Scientist: The target is a LytTR family transcriptional regulator from Mangrovimonas sp., possibly just one domain of it.

Target sequence: MQIEIKNILYVKSELKYVEIHTVKKKYVLRYSLAELLEIMPNDHFIQVHKSYIVNKNVVDHIGINYLLINGHEIPYSSQRKEALLKAFNFL

Starting nanobody, numbered sequentially along the chain: EVQLVESGGGLVQPGGSLRLSCVGSGRFDLVYRVGWYRQAPGQEPEFLARIELFAPTKYADSVKGRFTISRDLAKSTVYLQMDYLKPEDTAVYYCNAETPSRGTDAWGQGTQVTVSS

Here is the predicted structure of the unmutated complex.
Amino acid sequence: MQIEIKNILYVKSELKYVEIHTVKKKYVLRYSLAELLEIMPNDHFIQVHKSYIVNKNVVDHIGINYLLINGHEIPYSSQRKEALLKAFNFL
Amino acid sequence: EVQLVESGGGLVQPGGSLRLSCVGSGRFDLVYRVGWYRQAPGQEPEFLARIELFAPTKYADSVKGRFTISRDLAKSTVYLQMDYLKPEDTAVYYCNAETPSRGTDAWGQGTQVTVSS
Repeated sequence: MQIEIKNILYVKSELKYVEIHTVKKKYVLRYSLAELLEIMPNDHFIQVHKSYIVNKNVVDHIGINYLLINGHEIPYSSQRKEALLKAFNFL
Repeated sequence: EVQLVESGGGLVQPGGSLRLSCVGSGRFDLVYRVGWYRQAPGQEPEFLARIELFAPTKYADSVKGRFTISRDLAKSTVYLQMDYLKPEDTAVYYCNAETPSRGTDAWGQGTQVTVSS
């Protein structure tokens, strides 16, 4: 099992495991979001919610309280909004 | 307590093959990063192969084309298939496994491979 970084859309935490959602399939790992952030490239991924990490390069739209990724609405915390806008390099 | 166990070493003639196994237990589920290394007496340790969750499999030039790393996650096992063995492949072979948690890696105790006529 090897997961290509560029295919990752978002990661969702579920109690004691995480779901890595990719363009091809979903992977389930017994890791925490904090552990994944330590090993994933931080120039591609940002935690947007206590339960979500997203790939910055695949965000289609930034709404009032959600990110749109491949038709999925991913919540983000309002405290992270300024960091998200900076991470997406909006000029 | 032993968290990684290598096996499959032994005596083999030149040109022969061996398959090494590294079995993990506990938090060493062998998902994130696992590598094979070897050390012959009087030599520096040598990297051989690595299988990773987020990166392509890597091989040292000295073994590329002859050695193949693979894994069976249902058995918590990583393999090193070694073909076309040469006397210079004689060494103790070690696996190393990492977890994503900071500062967490483990080594097995090693398995001897001897290639001799």

Colleague: All structures and binding effects here are computed, and would need confirming by experiment.

Scientist: The first trial is Y32S in the binder's CDR1, where the tyrosine rests against target I39. Would that variant be preferred over the starting design?

Colleague: No, the start is predicted to bind better and remains the working design. The variant has no reliable pose. Serine is probably too short and polar to cover that isoleucine.

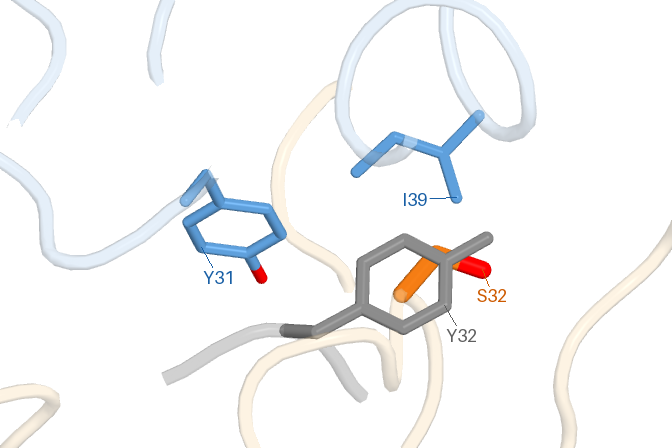
Y32S beside target Y31 and I39, with the old side chain gray, the new one orange and target residues blue. Only one of the repeated predictions is pictured each time, with dashes for its possible hydrogen bonds; the text goes by what most predictions agree on, which may be fewer bonds.

Scientist: Next is L30N/E98R, in CDR1 and CDR3, where neither old residue has a steady target contact. True or false: this variant binds less tightly.

Colleague: False; it's predicted to bind more tightly and becomes the working design. N30 lies against target Y31 and hydrogen-bonds to target E35, while R98 makes no steady contact. Binder D29 gains a salt bridge with target R30 and binder L53 reaches target Y31, though binder V31 and R71 lose contacts. The asparagine's amide suits an acidic partner, but either mutation could be responsible.

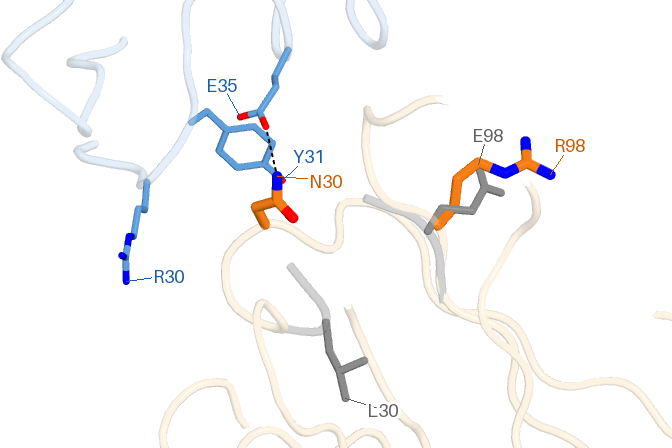
L30N/E98R near target R30, Y31 and E35, with the old binder laid onto the new pose.

Scientist: Assume Y32R/A55E were introduced. Binder Y32 contacts target I39, and A55 in CDR2 only grazes target Q2. Is binding predicted to drop?

Colleague: Yes, sharply, and no dependable pose emerges. A charged arginine seems a poor partner for isoleucine, though the glutamate may contribute.

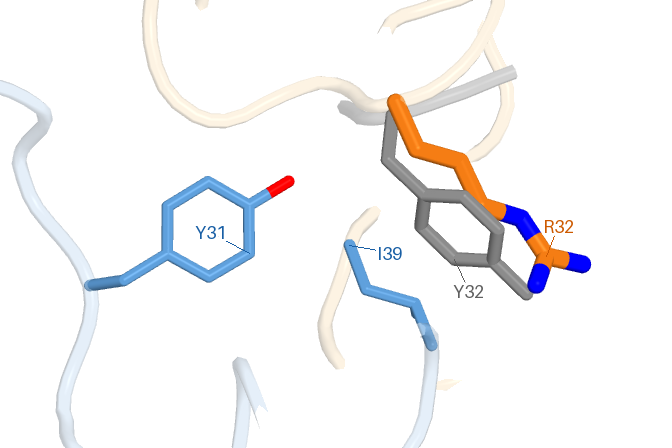
Y32R with target Y31 and I39.

Scientist: In CDR2, E52 just brushes target M1 and Q2. Would E52V be preferred over the working design?

Colleague: No, the working design is predicted to bind better. Valine grazes only Q2, and binder N30 loses its packing against target Y31. The effect may be indirect, since such faint contacts explain little.

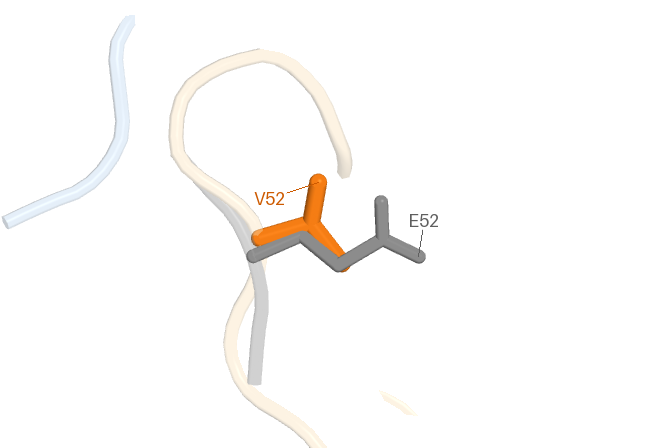
E52V, with no target residue close enough to draw.

Scientist: Now N30S/A55G. Binder N30 meets target Y31 and E35, and A55 skims target Q2. True or false: binding weakens.

Colleague: True, it's predicted to be far weaker, with no trustworthy pose. Serine may fall short of E35, or glycine may loosen CDR2.

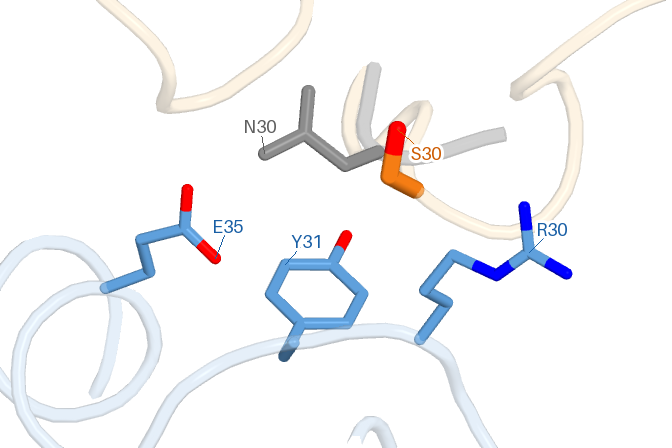
N30S with target R30, Y31 and E35.

Scientist: Suppose we make Y32I/P100F. Binder Y32 leans on target I39, and P100 in CDR3 nestles against target Y31, E35 and I39. Does predicted binding fall?

Colleague: Yes, steeply, and the pose is uncertain. Both replacements are hydrophobic, so shape may be the trouble: isoleucine lacks the ring, and phenylalanine is bulkier and less rigid than proline.

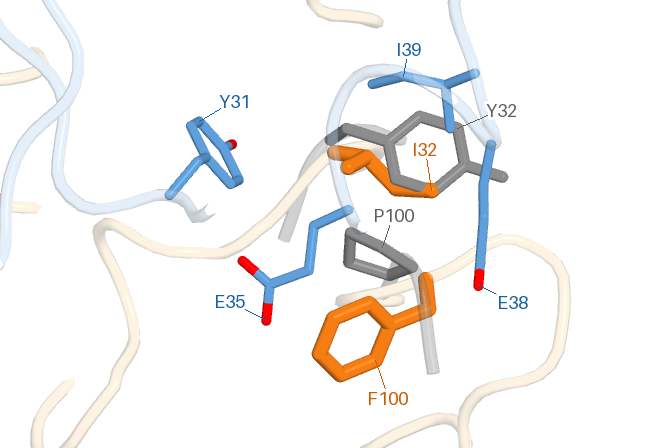
Y32I/P100F with target Y31, E35, E38 and I39.

Scientist: V34A/G103S changes residues in CDR1 and CDR3 that have no steady target contact. Would it be preferred?

Colleague: Yes, it's predicted to bind better and becomes the working design. Neither new residue holds a contact, but binder S101 gains a hydrogen bond to target E38. One or both mutations may subtly reposition CDR3.

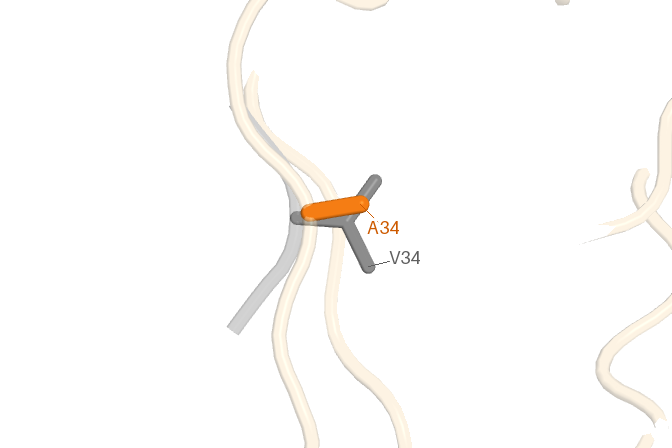
V34A, with no target residue near enough to show.

Scientist: Take P100F/S101N. Binder P100 sits against target Y31, E35 and I39, and S101 has backbone and side-chain hydrogen bonds with target E38. True or false: this binds less tightly.

Colleague: True, far less in the prediction, and it can't be placed reliably. Both variants containing P100F lose their pose, which casts suspicion on it, although it isn't tried alone.

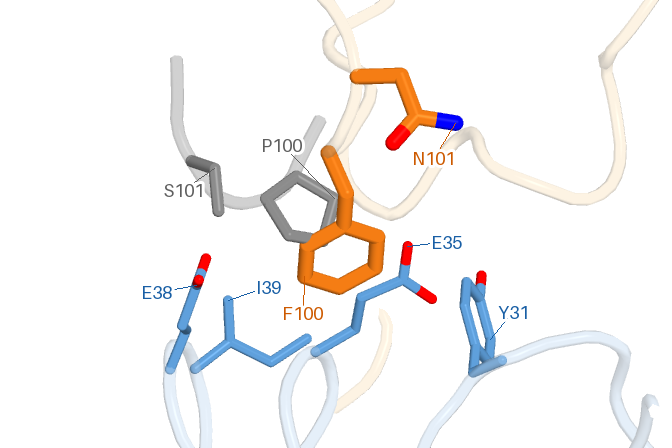
P100F/S101N with target Y31, E35, E38 and I39.

Scientist: Assume N30S/A55G goes into the updated working design. Binder N30 still contacts target Y31 and E35, and A55 grazes Q2. Is binding expected to drop?

Colleague: Yes, heavily, again without a credible pose. V34A/G103S doesn't rescue the pair, and which mutation does the harm stays unresolved.

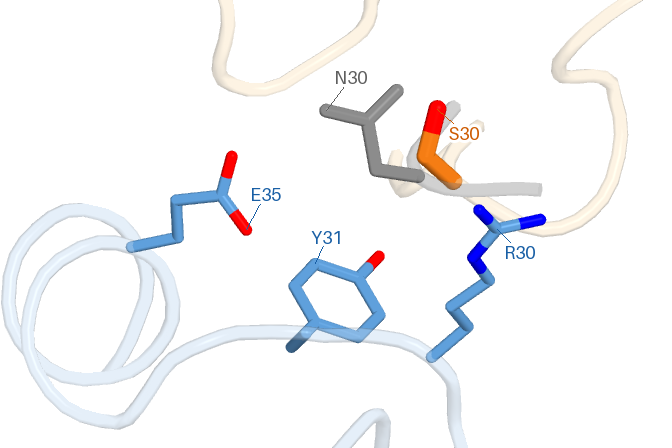
N30S near target R30, Y31 and E35.

Scientist: What about D29W/N30L in CDR1? D29 packs and forms a salt bridge with target R30, while N30 contacts target Y31 and E35. Would that be preferred?

Colleague: No; predicted binding is about equal, so the working design stays. Tryptophan lies against target R30 and hydrogen-bonds to its backbone, a bond binder R27 loses. Leucine packs against target Y31 and E35, with a backbone hydrogen bond to Y31. The new packing plausibly offsets the lost polar contacts.

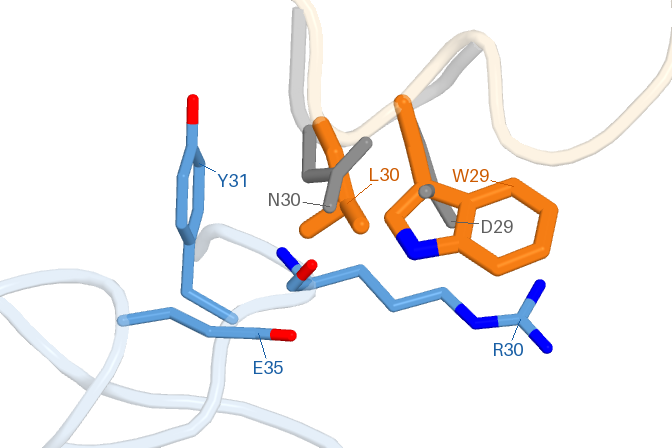
D29W/N30L with target R30, Y31 and E35.

Scientist: F54 in CDR2 sits among target I3, I5, I8, I20, L36, I39 and M40. True or false: F54Y binds less tightly.

Colleague: True, much less by prediction, with no reliable pose. Tyrosine adds only a hydroxyl, but this hydrophobic pocket probably offers neither room nor a hydrogen-bond partner for it.

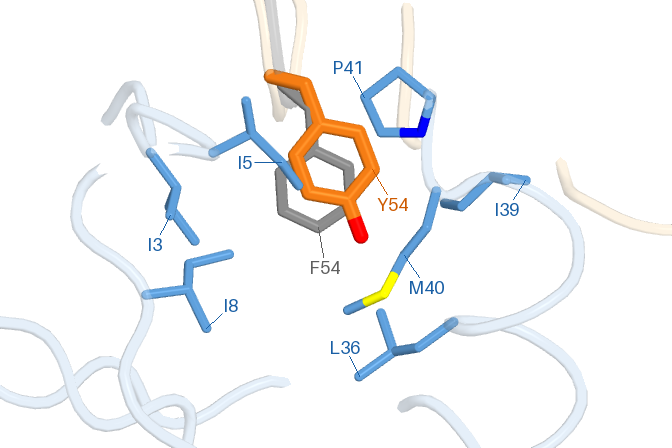
F54Y among target I3, I5, I8, L36, I39, M40 and P41.

Scientist: Suppose T99R is introduced in CDR3, where the threonine makes no steady target contact. Is binding predicted to drop?

Colleague: No, it's predicted to rise, and this becomes the working design. R99 has no steady contact either, but binder V31 and Y32 gain backbone hydrogen bonds with target Y31. Binder R27 gains packing against target R30 and gives up a salt bridge with target E35, while N30 loses its packing against target Y31. CDR1 appears to resettle, though the contacts don't show why.

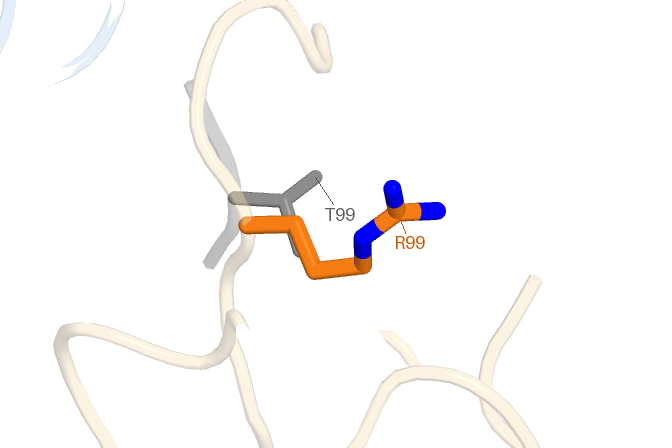
T99R, with no target residue within drawing range.

Scientist: Would F54Y be preferred on this background? The phenylalanine fills the same pocket and now also touches target P41.

Colleague: No, the working design is predicted to bind far better. Tyrosine keeps target I5, I39, M40 and P41 and makes a backbone hydrogen bond with Q2, but loses I3, I8, I20 and L36. Binder N30 regains its packing against target Y31. The hydroxyl seems to keep the ring from seating deeply.

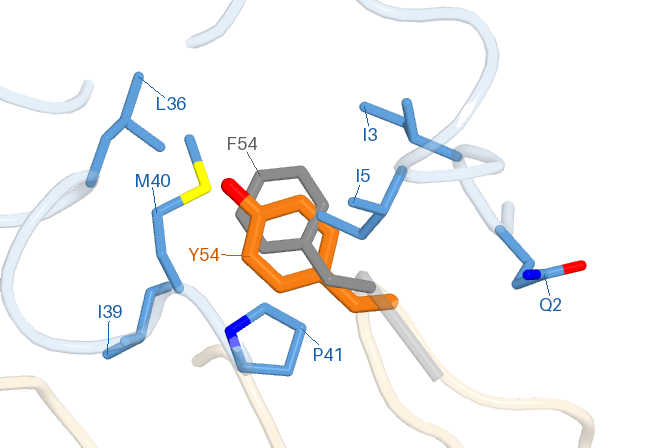
F54Y with target Q2, I3, I5, L36, I39, M40 and P41.

Scientist: Consider D29E/S101N. Binder D29 has its salt bridge with target R30, and S101 hydrogen-bonds to target E38. True or false: binding weakens.

Colleague: True, it's predicted to be weaker. Glutamate still touches target R30 but forms no salt bridge, and asparagine keeps only the backbone bond with E38. Binder R27 also leaves R30, although N30 packs against target Y31 again. Similar chemistry may not be enough when the reach changes.

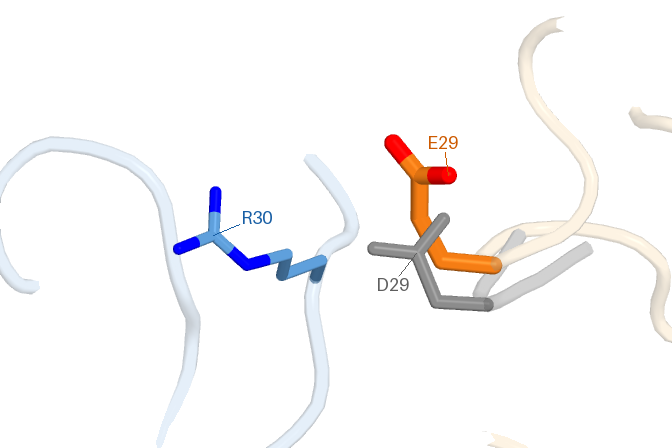
D29E beside target R30.

Scientist: Assume N30L/S101G. Binder N30 hydrogen-bonds to target Y31 and E35, and S101 to target E38. Does predicted binding fall?

Colleague: Yes, a long way. Leucine has no steady contact, and glycine retains only the backbone bond with E38. Binder R27 loses its packing against target R30, and V31 its bond with target Y31. Leucine was tolerated alongside W29 before T99R, so its effect may depend on context, or losing the serine may be the main cost.

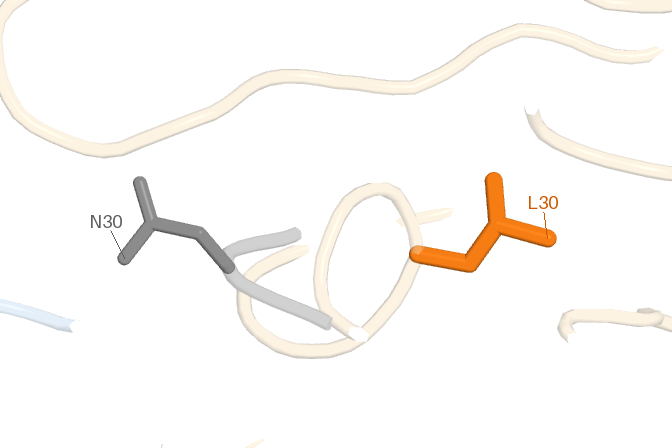
N30L, with the old binder laid onto the new pose and no target residue close enough to draw.

Scientist: Then D29R/P100R. Binder D29 pairs with target R30, and P100 rests against target Y31, E35 and I39. Would that be preferred?

Colleague: No, the working design is predicted to bind far better. R29 has no steady contact, perhaps repelled by target R30, and binder R27 leaves that residue too. R100 forms a salt bridge with target E38 but abandons the proline's contacts. Binder R99 gains bonds to target R30 and Y31, and L73 touches target Y27, apparently without making up the loss.

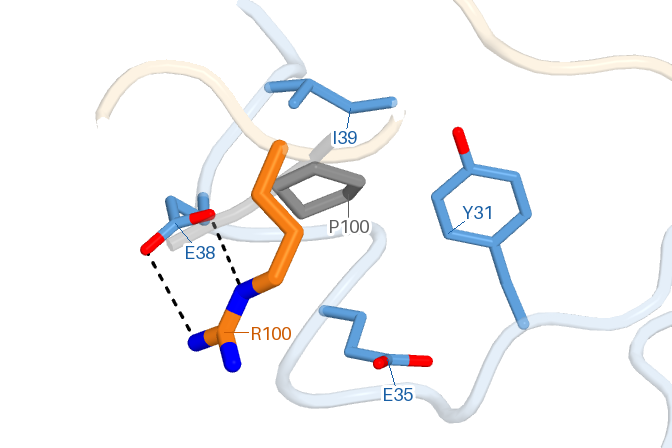
P100R with target Y31, E35, E38 and I39.

Scientist: Which design is best overall?

Colleague: The one carrying L30N/V34A/E98R/T99R/G103S. It's predicted to bind far better than the start, with a confidently modelled interface.

Final sequence: EVQLVESGGGLVQPGGSLRLSCVGSGRFDNVYRAGWYRQAPGQEPEFLARIELFAPTKYADSVKGRFTISRDLAKSTVYLQMDYLKPEDTAVYYCNARRPSRSTDAWGQGTQVTVSS

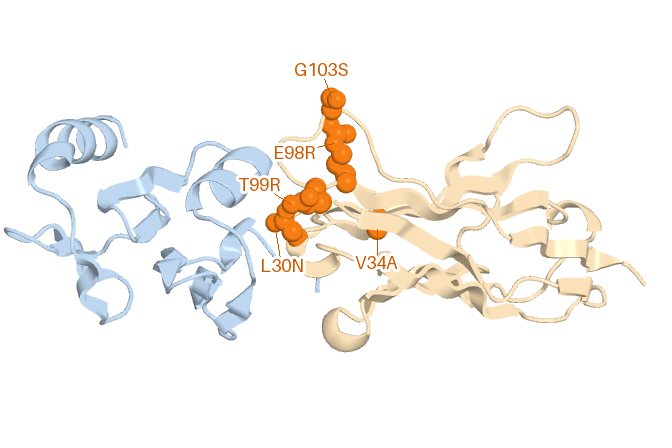
The final complex, with the target pale blue, the binder pale orange and side chains that differ from the start as orange spheres.

Scientist: So what does this target want from a binder?

Colleague: The predictions favor phenylalanine at binder position 54, deep in the target's hydrophobic pocket, with L53 beside it pairing backbones with target I3. They favor tyrosine at 32 and compact proline at 100, both covering target Y31 and I39.

Around that core, they favor short polar side chains: binder D29 for target R30, N30 for target E35 and S101 for target E38, though W29 with L30 is a comparable alternative on an earlier background. Backbone hydrogen bonds tie CDR1 to target Y31. Residues without direct contacts also count, as arginine at binder position 99 shows.

They disfavor a hydroxyl on binder residue 54 and serine at 32. On the evidence of paired mutations only, they also discourage arginine or isoleucine at 32, bulky residues at 100, a positive charge at 29 and replacing S101.